# Designing a minibinder for a circadian clock protein

Target, a circadian clock protein: MTAAAMEQDGYNLRLYVAGQTPKSVAALANLKKLCETHLPGRYTIEVIDLMKDPALAQRDQIVAIPTLIRQLPEPLKRIIGDLSNAEKVLVGLDIAPS

Starting binder: SEEEEEELLEFYEVVEEVQDEVFEELEEEGEDYENYDFEELSEEEMEKKMKKIKKKLRKKLKKRLKGPKARFLGILATPEEEQ

Here is the predicted structure of the unmutated complex.
């Protein structure tokens, strides 16, 4: 599978977390639920655990935890927090309600 | 080490608690840190907003962290603060 095969329908998402802190656990669960509801089969989620690789926080300018980054489709989007407000997350990721 | 991992986890737990306070302050100043439409912000404006959040977090964390956990503040340093 290549990124080219997914660029129109695919969402490449990266979620920065800090181990299993309360907001990190919630953010991953909320993101998975959102994506299964609105993007079934059309997304990837890469989880970056800053407990395992703390240098990535500085490299990628992660200032708060958790942080969600939409890499694709362009342009890049950032959403901070535990992603508990699904409506705001959908707007921030520019996902049309189905 | 297990001790270091526990301290780092506790550090991030404090970070998450402090973040709520920082975001409340930013909202009071009229800034929207939950900007779901970043297309209105340039990359420079986004970096400026993120740097402001980081500075507020570090200030509050310095007051809340004691002993060895304070050494983890470098995780939130900007490049200029690393100097």
């Amino acid at each position: 599978m290549t990124a080219a095969a997914m660029e129109q329908d695919g969402y490449n998402l990266r979620l920065y977390v800090a181990g299993q802190t309360p907001k990190s656990v919630a953010a991953l669960a909320n993101l998975k639920k959102l994506c299964e509801t609105h993007l079934p089969g059309r997304y990837t989620i890469e989880v970056i655990d800053l407990m395992k690789d703390p240098a990535l926080a500085q490299r990628d300018q992660i200032v708060a935890i958790p942080t969600l980054i939409r890499q694709l489709p362009e342009p890049l989007k950032r959403i901070i927090g535990d992603l508990s407000n699904a409506e705001k997350v959908l707007v921030g990721l520019d996902i049309a309600p189905s | 080490s297990e001790e270091e991992e526990e301290e780092l986890l506790e550090f991030y737990e404090v970070v998450e608690e402090v973040q709520d306070e920082v975001f409340e302050e930013l909202e009071e100043e009229g800034e929207d840190y939950e900007n779901y439409d970043f297309e209105e912000l340039s990359e420079e404006e986004m970096e400026k907003k993120m740097k402001k959040i980081k500075k507020k977090l570090r200030k509050k964390l310095k007051k809340r962290l004691k002993g060895p956990k304070a050494r983890f503040l470098g995780i939130l340093a900007t490049p200029e603060e690393e100097q």

All structures and binding effects described here are computed predictions rather than measurements.

## The binder's loop and helices

Problem 1. Binder Asn35, in a loop, only grazes target Arg78. With glycine in its place, is the predicted complex more or less stable?

Solution. About equally stable, so the starting design remains the baseline that each round tries to beat. Glycine brushes target Ile79, Ile80, Lys88 and Gly92, apparently trading one marginal contact for others.

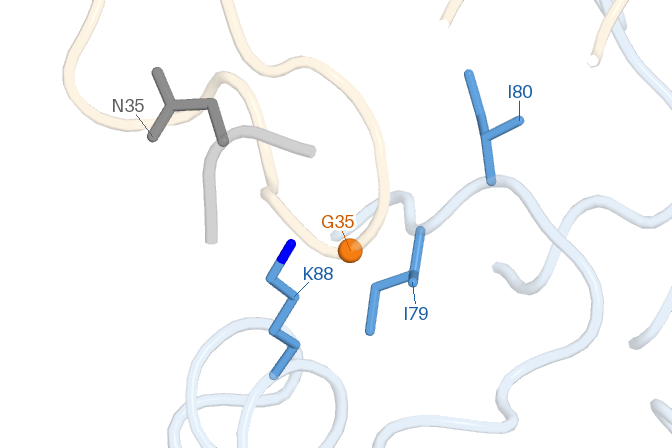
Glycine in place of Asn35 near target Ile79, Ile80 and Lys88, with the old binder overlaid on the new pose (old side chain gray, new orange, target blue). Only one of the repeated predictions is pictured each time, with dashes for its possible hydrogen bonds; some don't hold up in repeat predictions, and the text doesn't count them.

Problem 2. Binder Ile75, in helix 3, skims target Pro54 and Ala57. Does methionine in its place make the modelled binder stickier?

Solution. No, about equally sticky, and isoleucine stays. Methionine rests against Pro54, but binder Glu39 leaves target Pro75, perhaps offsetting that.

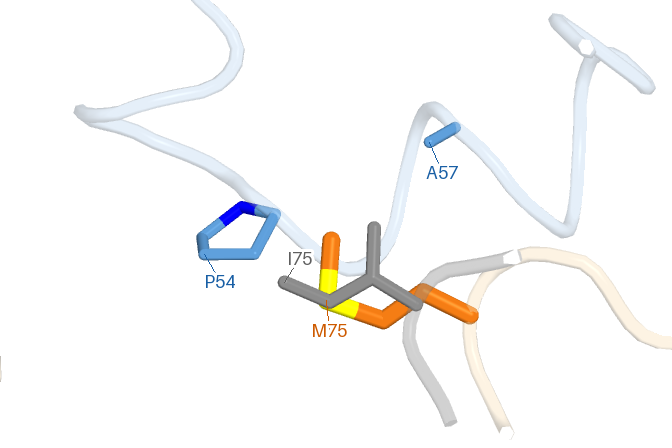
Methionine in place of Ile75, with target Pro54 and Ala57.

Problem 3. The binder takes arginine in place of both Glu5 and Gln19, glutamate in place of Asp37 and glutamine in place of Glu39. Gln19 contacts target Ala64 and hydrogen-bonds to the Ile65 backbone, Glu39 meets target Pro75 and salt-bridges Lys77, and Glu5 and Asp37 graze target Met51 and Lys77 respectively. Predicted gain, loss or no change?

Solution. Loss, and the set is dropped. No reliable bound arrangement emerges, so the cause is uncertain, though both Gln19's hydrogen bond and Glu39's charge pairing are put at risk.

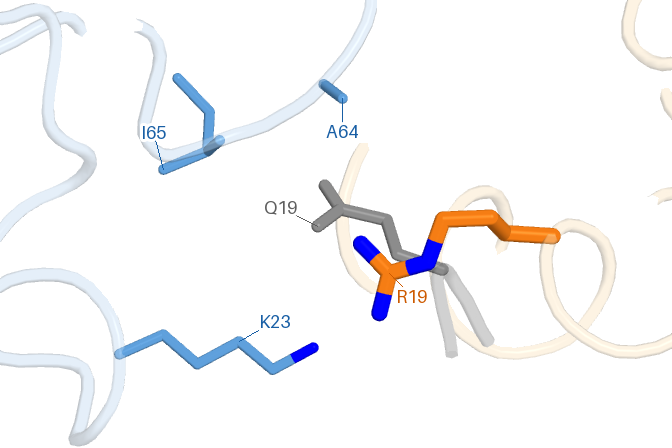
Arginine in place of Gln19, with target Lys23, Ala64 and Ile65.

Problem 4. The binder takes arginine in place of Lys49, lysine in place of Met50, and leucine in place of both Lys60 and Glu80. Only Met50 steadily touches the target, at Val63. Is binding expected to be better or worse?

Solution. Neither, so the baseline stands. Lys50 keeps Val63 and hydrogen-bonds to target Gln61, but repulsion from nearby target Arg78 may cancel the benefit.

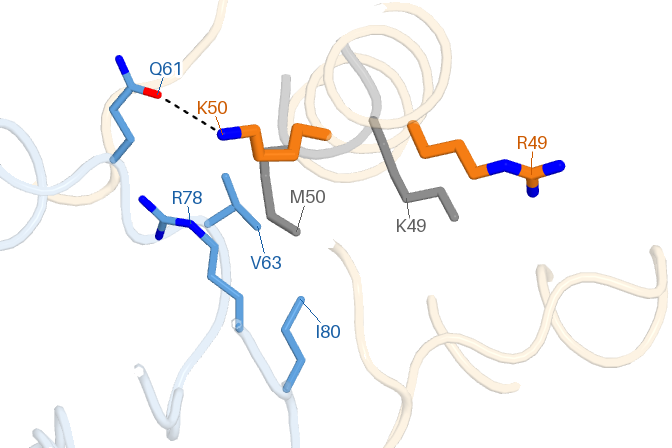
Lysine in place of Met50 and arginine in place of Lys49, with target Gln61, Val63 and Arg78.

Problem 5. Binder Tyr36 lightly touches target Ile79. With arginine in its place, is the computed complex more or less stable?

Solution. More stable, and this becomes the baseline. Arginine only skims target Arg78, Ile79 and Ile80, so the benefit is probably indirect: binder Asn35 now hydrogen-bonds to the backbone of target Leu83, and binder Tyr12 to that of target Leu50.

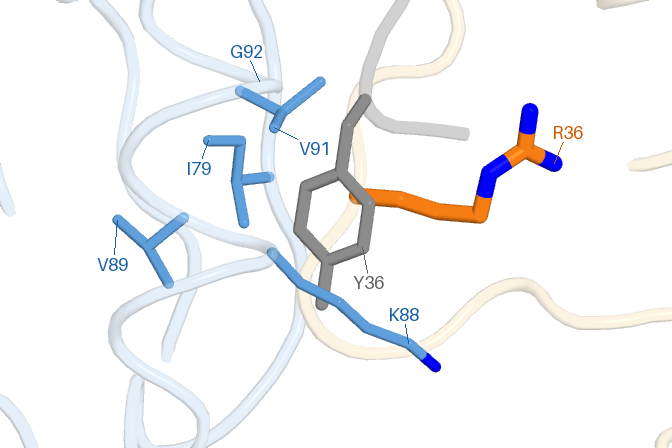
Arginine in place of Tyr36, with target Ile79, Lys88 and Val89.

Problem 6. Binder Asn35 now shares a backbone hydrogen bond with target Ile80, besides bonding to and lying against Leu83. Does glycine in its place make the modelled binder stickier?

Solution. No, less sticky, so asparagine stays. Glycine keeps the Ile80 bond but loses Leu83. Unlike in round 1, asparagine seems to have useful contacts to give up.

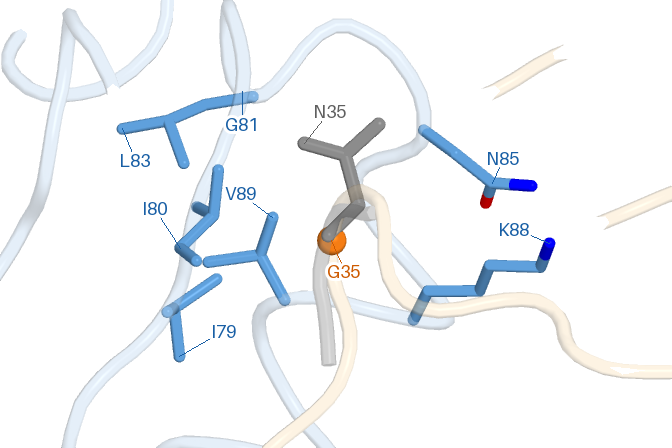
Glycine in place of Asn35, with target Ile79, Ile80 and Leu83.

## Helix 1 and the loop along the target's strands

Problem 7. The binder takes phenylalanine in place of Glu16, aspartate in place of Glu34 and arginine in place of Lys54. Glu16 hydrogen-bonds to target Thr21 and the Lys23 backbone, while Glu34 meets target Gly81 and Lys54 meets target Val63. Predicted gain, loss or no change?

Solution. Loss, and none is kept. Phe16 contacts target Ala18, Thr21, Lys23 and Ile65, but its ring cannot replace those hydrogen bonds. The shorter Asp34 also loses Gly81, so either could be responsible.

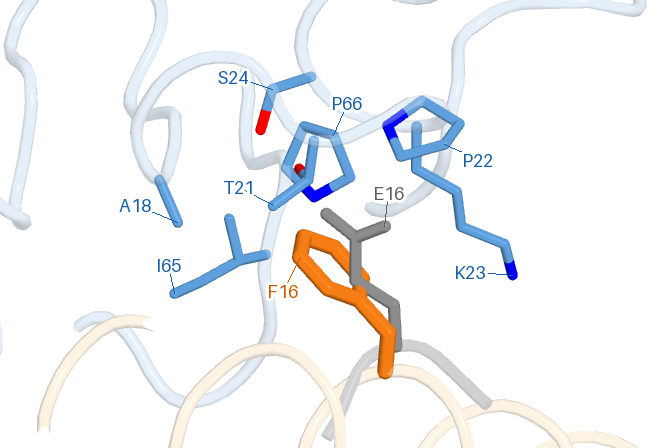
Phenylalanine in place of Glu16, with target Ala18, Thr21, Lys23 and Ile65.

Problem 8. The binder takes phenylalanine in place of Tyr33, glutamate in place of Asn35, lysine in place of Met50 and glycine in place of Ile75. The old residues touch target Ile80 (faintly), Ile80 and Leu83, Val63, and Pro54, respectively. Is binding expected to be better or worse?

Solution. Worse, so the baseline holds. Glu35 lies against target Ile79 and Ile80 without asparagine's hydrogen bonds, and Gly75 gives up Pro54. Both plausibly contribute.

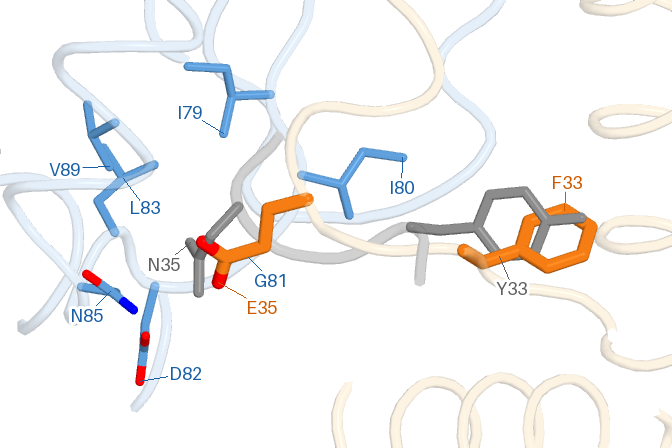
Glutamate in place of Asn35 and phenylalanine in place of Tyr33, with target Ile79, Ile80 and Leu83.

Problem 9. The binder takes glutamine in place of Leu9, aspartate in place of Glu16, glutamine in place of Glu34 and arginine in place of Asn35. These currently contact target Met51, Thr21 and Lys23, Gly81, and Ile80 and Leu83, respectively. Is the predicted complex more or less stable?

Solution. Less stable, and the set is discarded. Asp16 salt-bridges Lys23 but loses the Thr21 hydrogen bond. Arg35 finds no lasting partner and binder Asp32 loses its salt bridge to target Lys88, suggesting a loosened loop.

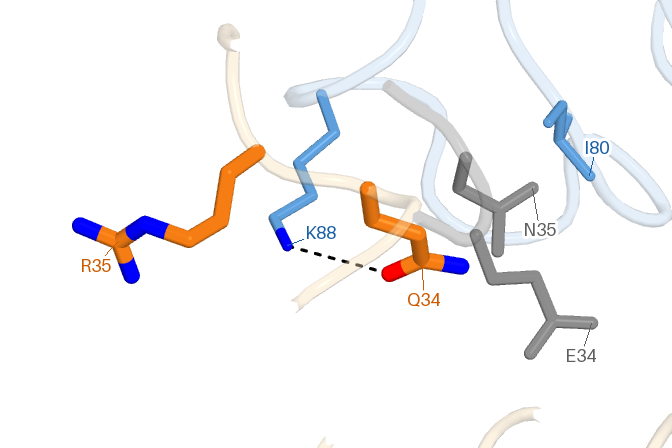
Arginine in place of Asn35 and glutamine in place of Glu34, with target Ile80 and Lys88 and the old binder overlaid on the new pose.

Problem 10. The binder takes phenylalanine in place of Tyr12, tryptophan in place of Phe23, lysine in place of Glu47 and arginine in place of Lys54. Tyr12 nestles among target Ala18, Leu50, Met51 and Ile65, hydrogen-bonding to Leu50. Phe23 covers target Ala64 and Ile80, Lys54 meets target Val63, and Glu47 has no steady partner. Is the modelled binder stickier?

Solution. Yes, stickier, and all four enter the baseline. The packing partners are unchanged, and Phe12 does without the hydrogen bond. Tryptophan's larger ring may cover its nonpolar patch better, but no substitution can be credited alone.

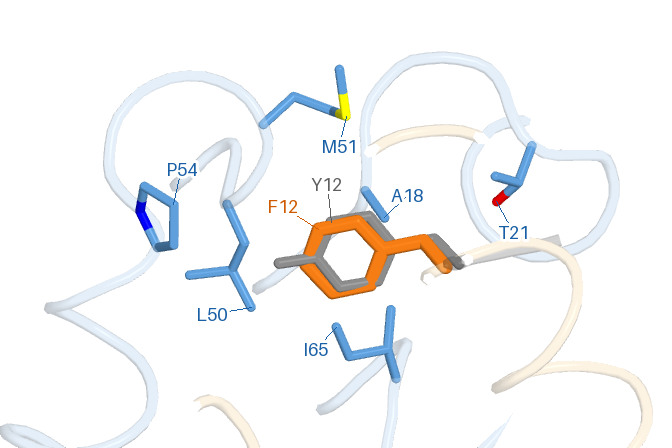
Phenylalanine in place of Tyr12, with target Ala18, Leu50, Met51 and Ile65.

Problem 11. The binder takes isoleucine in place of Leu8, tyrosine in place of Leu76 and lysine in place of Gln83. Leu8 rests on target Met51, Leu76 on target Ile62, Val63 and Ile65, and Gln83 grazes target Gln58. Predicted gain, loss or no change?

Solution. Loss, leaving the baseline intact. Ile8 keeps Met51 and Lys83 loses touch. Tyr76 retains only Val63, so its rigid ring may fit this nonpolar loop poorly.

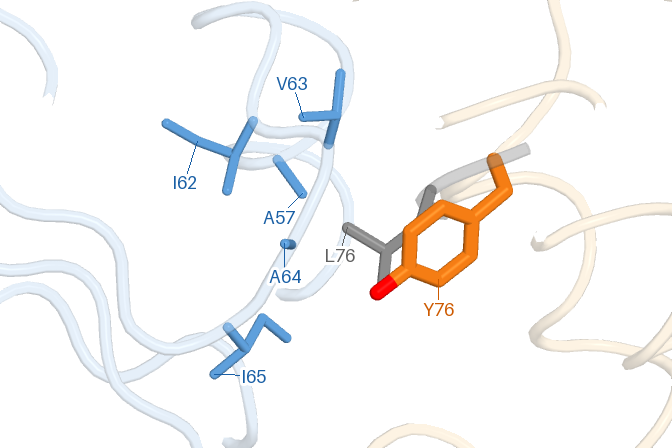
Tyrosine in place of Leu76, with target Ile62, Val63 and Ile65.

Problem 12. The binder takes glycine in place of Asn35, leucine in place of Phe38, and serine in place of both Arg36 and Glu40. Asn35 hydrogen-bonds to target Ile80, Leu83 and Ser84, and Phe38 pairs backbones with target Arg78 and rests on Ile80. The other two make little or no contact. Is binding expected to be better or worse?

Solution. Better, and all four are carried forward. Gly35 and Leu38 preserve the backbone pairing, Leu38 adds packing against Arg78, and binder Glu34 gains a hydrogen bond with target Lys88. Smaller side chains may let the loop settle against the strand. Given rounds 1 and 6, glycine's value seems to depend on its neighbours.

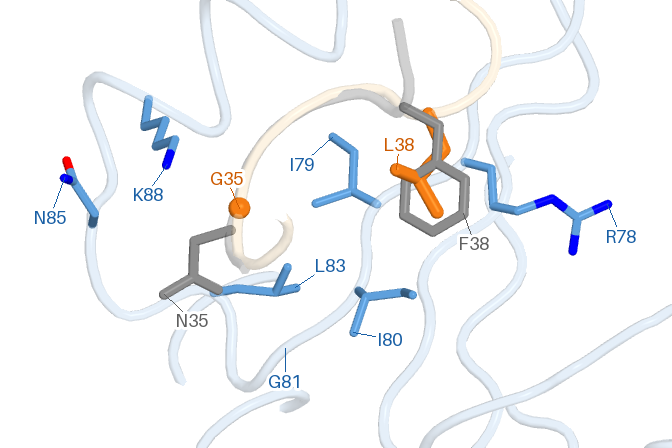
Glycine in place of Asn35 and leucine in place of Phe38, with target Arg78, Ile80 and Leu83.

## Around target Thr21, Ile65 and Ile80

Problem 13. Binder Val15 sits against target Ile65. With tryptophan in its place, is the computed complex more or less stable?

Solution. Less stable, so valine stays. Tryptophan reaches target Val63 too, but binder Leu76 loses Val63, binder Gln19 loses its packing on Ile65, and binder Glu16 loses its bond to target Lys23. The bulky ring probably crowds its neighbours.

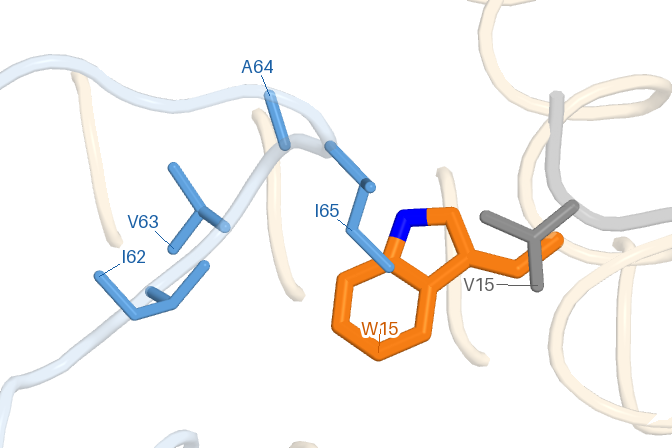
Tryptophan in place of Val15, with target Val63 and Ile65.

Problem 14. The binder takes leucine in place of Glu13 and lysine in place of both Glu6 and Met46. Only Glu13 reaches the target, brushing Thr21. Is the modelled binder stickier?

Solution. Yes, stickier, making this the baseline. Leu13 settles against Thr21, whose methyl group suits a nonpolar partner. That is a plausible cause, though the lysines, which make no steady contact, could act indirectly.

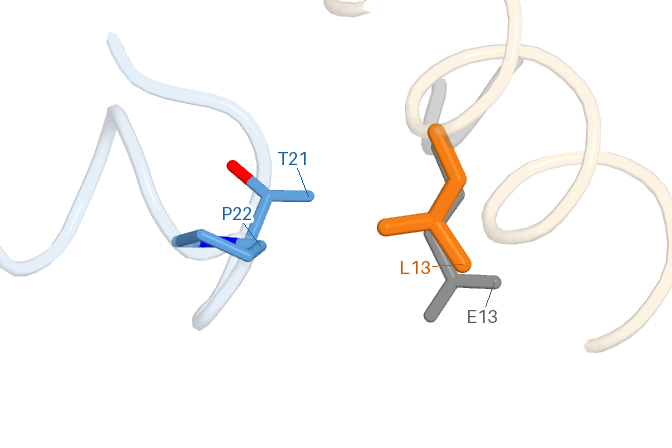
Leucine in place of Glu13, with target Thr21 and Pro22.

Problem 15. The binder takes glutamate in place of Leu13, asparagine in place of Gly35, tyrosine in place of Ser36 and isoleucine in place of Lys60. Leu13 contacts target Thr21, Gly35 pairs with target Ile80, Ser36 skims the same strand, and Lys60 has no steady partner. Predicted gain, loss or no change?

Solution. Loss, and the set is dropped. Asn35 regains its bond to target Leu83, yet Glu13 leaves Thr21 and binder Val15 leaves target Ile65. The lost packing may outweigh the added bond.

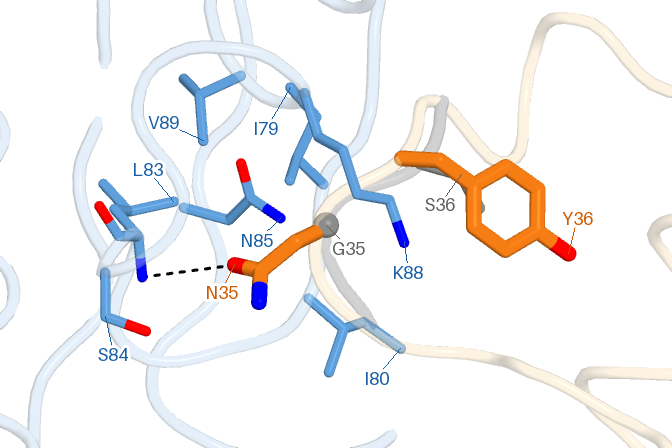
Asparagine in place of Gly35 and tyrosine in place of Ser36, with target Ile80, Leu83 and Lys88.

Problem 16. The binder takes isoleucine in place of Val15, phenylalanine in place of Trp23, glutamine in place of Glu34 and alanine in place of Leu76. These currently contact target Ile65, Ala64 and Ile80, Gly81 and Lys88, and Ile62 and Val63, respectively. Is binding expected to be better or worse?

Solution. Far worse, so the baseline stands. Phe23 keeps its partners and Gln34 keeps Lys88, but Ile15 and Ala76 both lose steady contact. Uncovering the target's nonpolar loop is the likeliest cost.

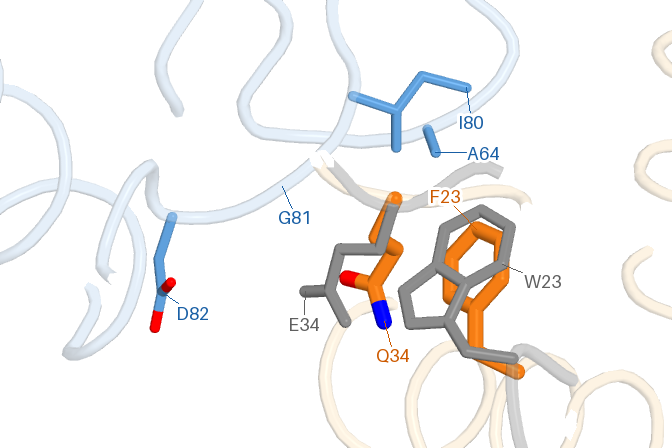
Glutamine in place of Glu34 and phenylalanine in place of Trp23, with target Ala64, Ile80 and Gly81.

Problem 17. The binder takes glutamate in place of Leu8, isoleucine in place of Leu13 and tryptophan in place of Asp37. The leucines meet target Met51 and Thr21 respectively, while Asp37 salt-bridges target Lys77 and hydrogen-bonds to the Arg78 backbone. Is the predicted complex more or less stable?

Solution. Much less stable, and none is kept. Trp37 holds no steady contact and binder Glu34 loses its contacts too, suggesting that the loop comes away. Placing charged Glu8 against nonpolar Met51 may add to the penalty.

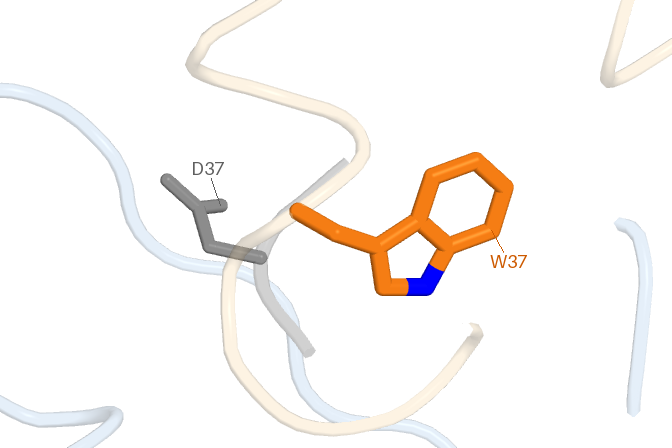
Tryptophan in place of Asp37, with the old binder overlaid on the new pose.

## What this target wants

The best design comes from round 14 and includes the substitutions retained from rounds 5, 10 and 12. It is predicted to bind far better than the start.

Its sequence: SEEEEKELLEFFLVVEEVQDEVWEELEEEGEDYEGSDLESLSEEEKKKKMKKIRKKLRKKLKKRLKGPKARFLGILATPEEEQ

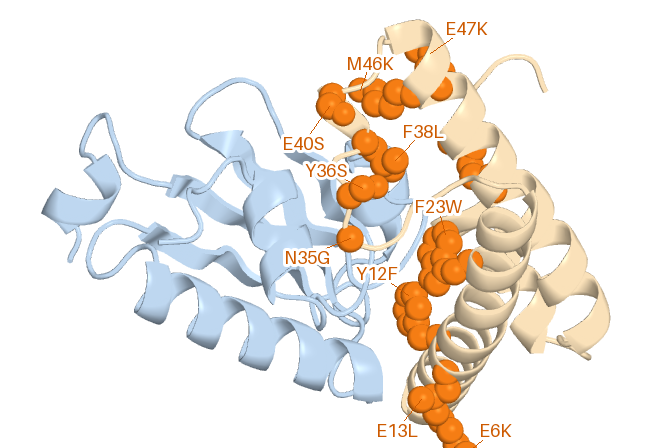
The whole final complex, target pale blue and binder pale orange, with side chains that differ from the start as orange spheres.

The predictions favor nonpolar cover for the target's nonpolar surface: binder Leu8, Leu9 and Phe12 around target Met51, Val15 on target Ile65, Trp23 over target Ala64 and Ile80, Leu13 on target Thr21, and Met50, Ile53 and Leu76 around target Val63.

They also favor well-placed polar groups, with binder Glu16 and Gln19 hydrogen-bonding to target Thr21 and Ile65, and the acidic Asp20, Asp32, Asp37 and Glu39 facing target Lys23, Lys88, Lys77 and Arg78 respectively. In the binder's loop, compact Gly35 and Ser36 work alongside Leu38, preserving backbone pairing with target Ile80 and Arg78.

The predictions argue against tryptophan at binder position 15. Less directly, since these changes came in groups, they discourage enlarging or shrinking Leu76, replacing Glu16 or Asp37, and putting long charged side chains at position 35.